Mutations in a nanobody against the TonB C-terminal region

The starting design is a 120-residue nanobody that sits across a helix and a strand of the C-terminal region of Epilithonimonas TonB. All structures and binding outcomes here are computed, and none is measured in an assay.

Target: MKKILLLFVLLFSVTAFSQEKNENEVFEAVDKAATFEGGISSFRNEFAKNVDTKKVQGKGTFRTVMTFVVEKDGTISELKANGENQSFNEQAVKAMKKIKTKWSPAKKDGTTVRSRFKFPAAINI

Starting nanobody: EVQLVESGGGLVQPGGSLRLSCTTSTSNFRKMPQGWYRQAPGKQRELVASIFKKRILFYADSMKGRFTISRDNARNTVFLEMNNLTTEDTAVYYCNAVVFKGGDGFVDYWGQGTQVTVSS

Residues are numbered sequentially along each chain, without an antibody numbering scheme. CDR2 makes most of the contacts. Its L57 forms a backbone hydrogen bond with target A122, and R55 another with target N124. Binder F58 lies between the target's helix (R44, F47, A48) and strand (F119, A121), while I56 meets target A48, V51 and I123. Binder P33 (CDR1), L47 (framework), F52 (CDR2), F100 and F106 (both CDR3) line the helix.

Trial 1. The P33L+F52Y+F106L variant is predicted to be much better able to bind the target. L33 reaches target R44 as well as N45, and binder Y37 gains a hydrogen bond to R44. Y52 and L106 keep their predecessors' contacts, while binder F100 leaves the helix. The CDRs may settle better against the helix, though no mutation is isolated. This variant becomes the baseline.

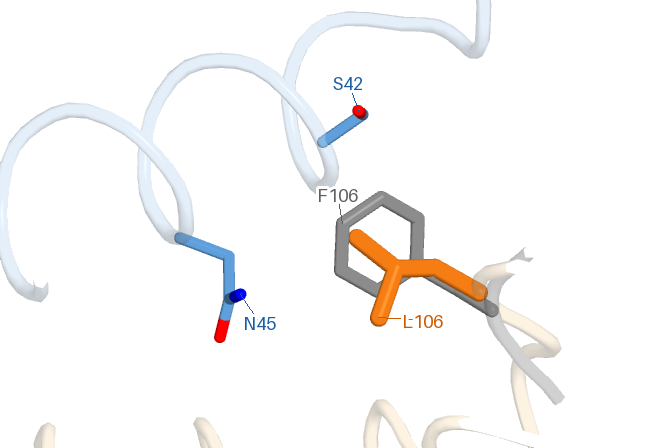
F106L beside target S42 and N45, with the old side chain gray, the new one orange and target residues blue. Dashes in these pictures mark polar contacts in a single prediction; the text counts only contacts that most of the models share.

Trial 2. K31L+R55G+D108S is likely an improvement in predicted binding. G55 gives up arginine's contact with target T53 but keeps the backbone bond to N124. Neither L31 nor S108 steadily touches the target. Binder D61 gains a salt bridge to target K118, and binder M32 and Y59 reach N45 and R63, respectively, although L33 loses R44. The benefit may therefore be indirect. All three mutations are carried forward.

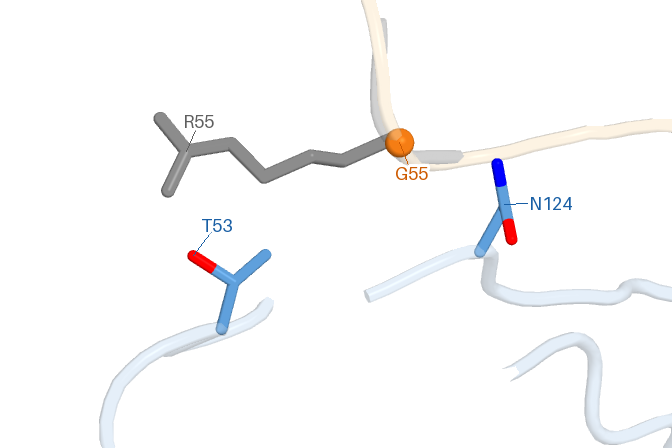
R55G with target T53 and N124.

Trial 3. L33M+Y52F+Y59R+L106I, applied to the baseline, is predicted to yield a much looser binder. Three mutations alter residues facing the target helix, and Y59R puts a positive charge near target R63, which could be repulsive. No reliable pose emerges to separate these effects, and the baseline stands.

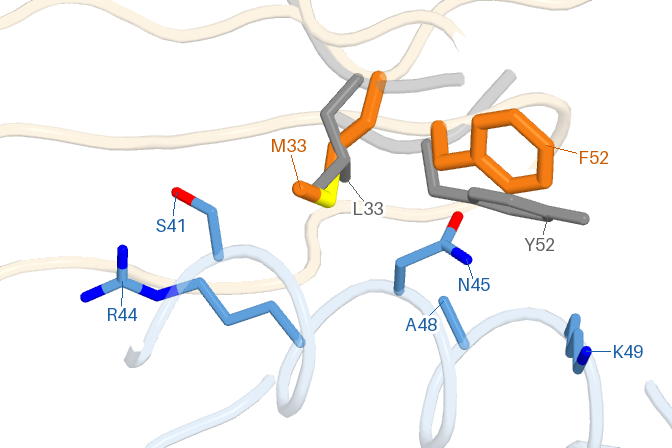
L33M and Y52F laid onto the earlier design's pose, with target S41, R44, N45, A48 and K49.

Trial 4. Carrying K54N+L57M+F100T+V107R, the binder is predicted to bind better than the baseline. Where K54 had no steady contact, N54 hydrogen-bonds to the backbone of target A48 and touches T53. The longer, flexible M57 keeps the backbone bond to A122 and extends along target I123 and N124, while binder I56 gains target F88. These additions plausibly outweigh the loss of G55's bond to N124 and M32's contact with N45. T100 and R107 make no steady contact. This is the new baseline.

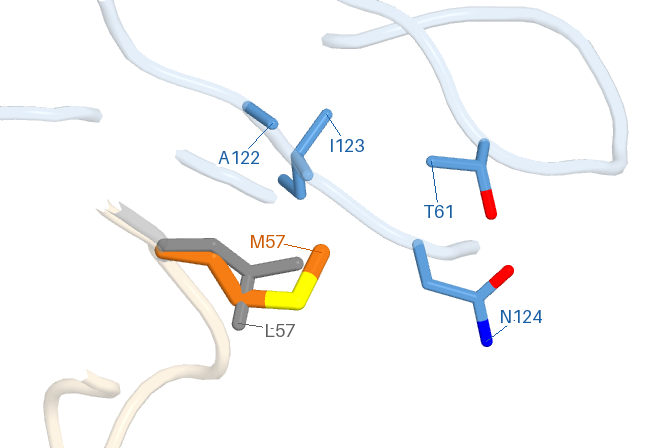
L57M with target T61, A122, I123 and N124.

Trial 5. L33W+N54S+F58H+Y59V probably leaves the binder holding the target far less tightly, according to the prediction. Histidine puts a smaller, polar ring into F58's largely hydrophobic site, and serine may be too short for N54's hydrogen bond. Without a dependable pose, both explanations are conjecture. The mutations are dropped.

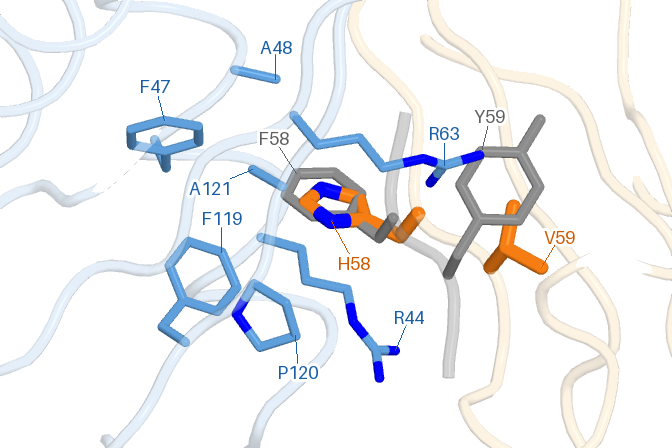
F58H and Y59V with target R44, F47, A48, R63, F119, P120 and A121.

Trial 6. Where L33S+N54L+M57W is made, predicted affinity is roughly preserved. S33 loses target N45, and L54 cannot make asparagine's side-chain hydrogen bond. The large W57, however, adds target T61 and R63 and a hydrogen bond to N124, and binder Y52, G55 and Y59 also gain hydrogen bonds. Gains and losses appear to cancel, and the baseline is unchanged.

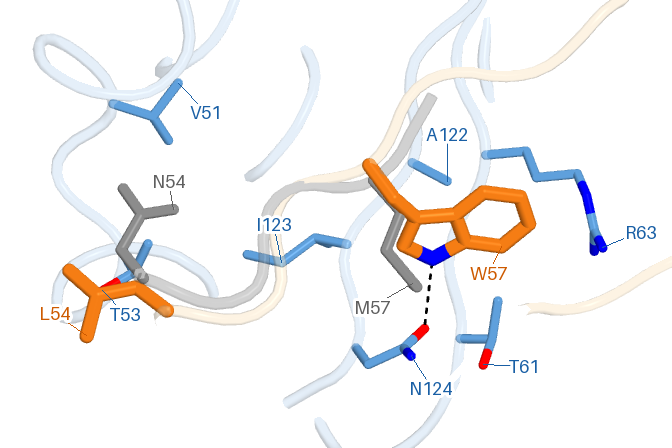
M57W and N54L with target T53, T61, R63 and A122 to N124.

Trial 7. The N54Q+I56P+F58V+Y59F variant is expected to be much less able to bind. The pose shifts: V58 takes over M57's backbone bond to target A122, and F59 occupies F58's former site. P56 loses isoleucine's contacts with target F47, A48, V51 and F88, and Q54 has no steady partner. The one-residue slip suggests that the site favors a phenyl ring, but refilling it does not rescue the variant, which is discarded.

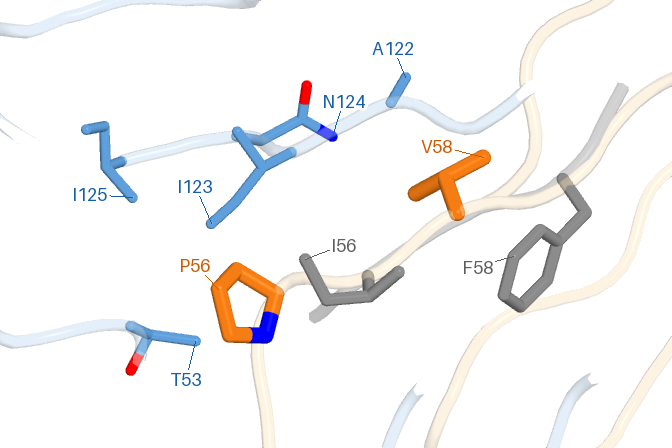
I56P and F58V, with the old binder laid onto the new pose, near target T53 and A122 to I125.

Trial 8. L33I+N54K+I56L+Y59H is likely a large setback in predicted binding. L56 keeps target F47, A48 and F88 but loses V51, T53 and I123, suggesting that shape matters here as well as hydrophobicity. K54 lacks the bond to target A48, I33 only grazes N45, and H59 loses A122. None is kept.

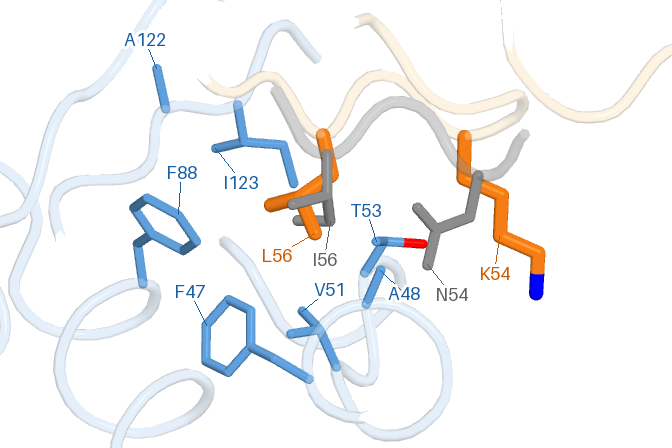
I56L and N54K with target F47, A48, V51, T53, F88 and I123.

Trial 9. Y52F+G55R+M57L+L106F is predicted to yield a far looser binder than the baseline. All four restore starting residues. R55 hydrogen-bonds to target T53 and N124, but binder N54 loses its hold on A48 and T53, perhaps displaced by the arginine. L57 no longer reaches target I123 or N124, F52 loses N45, and F106 loses S42. The baseline stays.

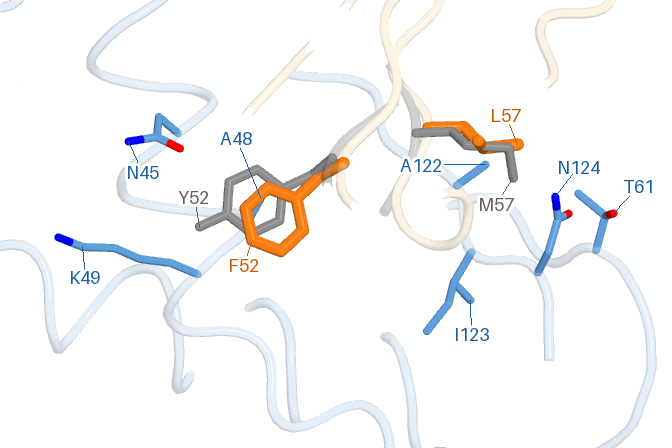
M57L and Y52F with target N45, A48, K49, T61 and A122 to N124.

Trial 10. Carrying G55E+M57A+F58L+Y59E, the binder is expected to bind much worse than the baseline. No trustworthy pose is found. The mutations remove two aromatic rings and most of M57's side chain, plausibly stripping CDR2 of the surface it presents to the target strand. They are not retained.

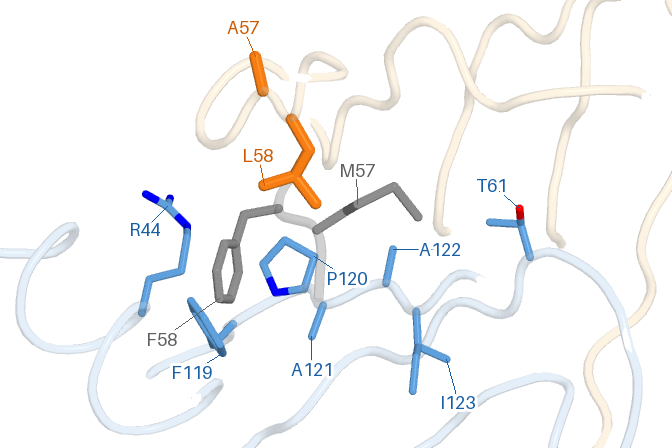
F58L and M57A with target R44, T61 and F119 to I123.

Trial 11. L33R+F58K+Y59F+L106F probably leaves predicted binding far weaker. Lysine would bring a charge into F58's hydrophobic site, and both K58 and R33 would lie near the positive target R44. The pose is too uncertain to confirm this, and the baseline holds.

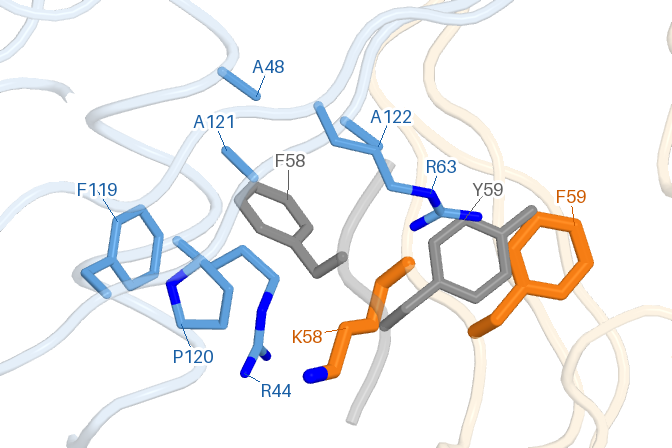
F58K and Y59F with target R44, A48, R63 and F119 to A122.

Trial 12. With F58Q+Y59F+L106S, computed affinity falls sharply. Q58 still meets target R44, F119 and A121 but loses F47 and A48, and the small S106 only brushes S42 and N45. F59 keeps A122 and adds R63. Thinner packing against the helix is a plausible cause, and the variant is set aside.

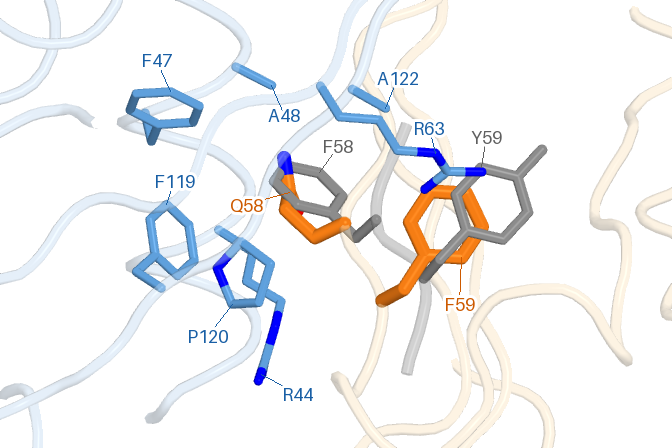
F58Q and Y59F with target R44, F47, A48, R63, F119, P120 and A122.

Trial 13. The L33T+G55N+M57R+L106E variant is predicted to be much less able to bind. T33 loses target N45, R57 loses I123, and N55 remains marginal. E106 trades leucine's packing against S42 and N45 for a hydrogen bond to N45. Polar contacts apparently do not repay the lost nonpolar ones here, and the baseline remains.

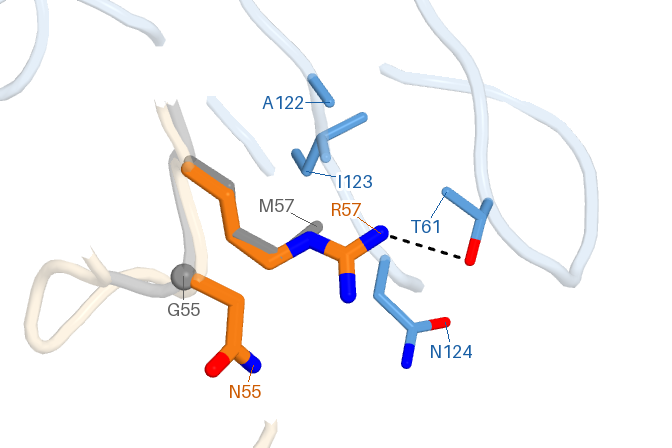
M57R and G55N with target T61, A122, I123 and N124.

Trial 14. Y52W+M57E+F58W+Y59H is likely a major setback for modelled affinity. W58 retains only target R44 and F119, suggesting that the larger ring fits poorly. W52 loses target K49, E57 loses I123 and N124, and H59 loses A122. Binder L33 and L106 also part from N45. The mutations are rejected.

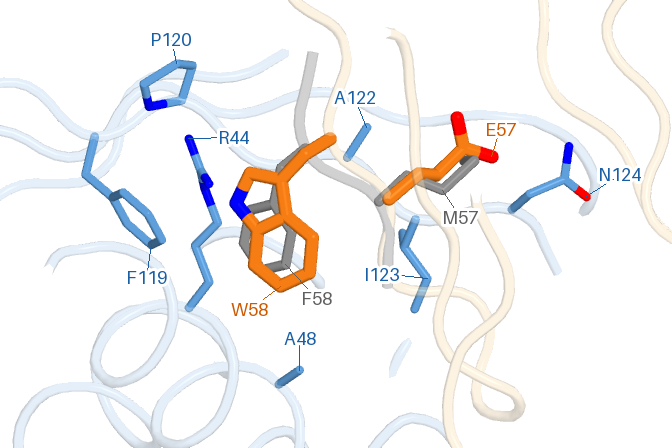
F58W and M57E with target R44, A48, F119, P120 and A122 to N124.

Trial 15. Y52W+G55P+F58L is predicted to yield a much looser binder, with no well-defined pose. Proline may constrain the CDR2 turn, and leucine lacks the flat ring that bridges the target's helix and strand. The baseline is kept.

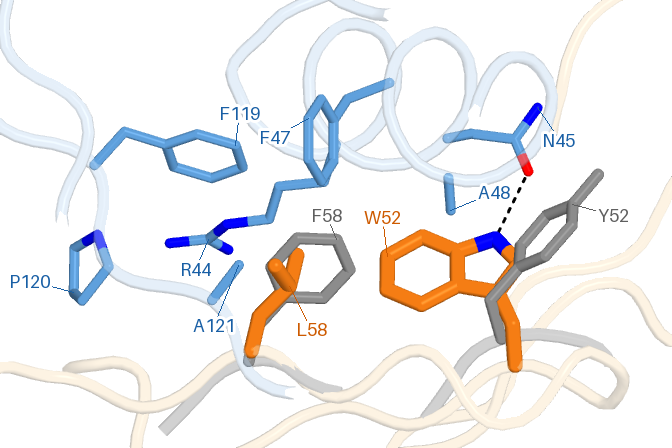
F58L and Y52W with target R44, N45, F47, A48 and F119 to A121.

The best design comes from trial 4 and carries K31L+P33L+F52Y+K54N+R55G+L57M+F100T+F106L+V107R+D108S. It has a confidently modelled interface and is predicted to bind far better than the start.

Final nanobody: EVQLVESGGGLVQPGGSLRLSCTTSTSNFRLMLQGWYRQAPGKQRELVASIYKNGIMFYADSMKGRFTISRDNARNTVFLEMNNLTTEDTAVYYCNAVVTKGGDGLRSYWGQGTQVTVSS

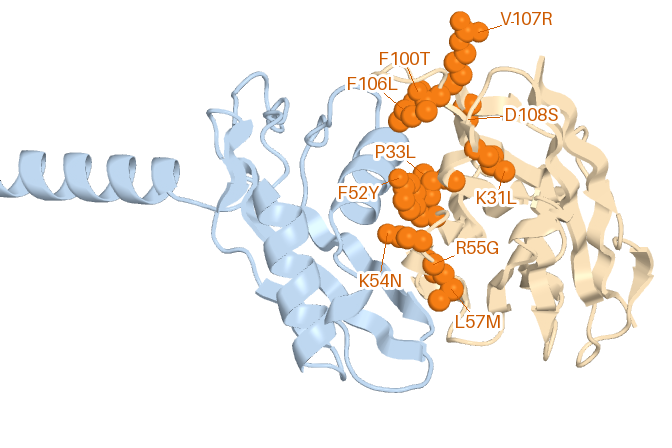
The final complex, with the target pale blue, the binder pale orange and side chains that differ from the start as orange spheres.

Because mutations always come in groups, preferences at single positions are inferences. The predictions favor a CDR2 that pairs its backbone with target A122 and fills the space between helix and strand with binder I56 and F58. Every variant replacing either fares far worse, even with similar hydrophobic residues. The same holds for binder Y52 and L106 on the helix, and Y59 beside the strand.

Binder position 57 appears to suit a long, uncharged side chain that reaches target I123 and N124, such as methionine or possibly tryptophan. G55 and N54 work well together, although N54 and L33 can be replaced without net loss in the variant carrying W57. Framework Y37 and D61 supply polar partners for target R44 and K118. The predictions disfavor charge at binder positions 57 to 59, proline at 55 or 56, and polar replacements for L106.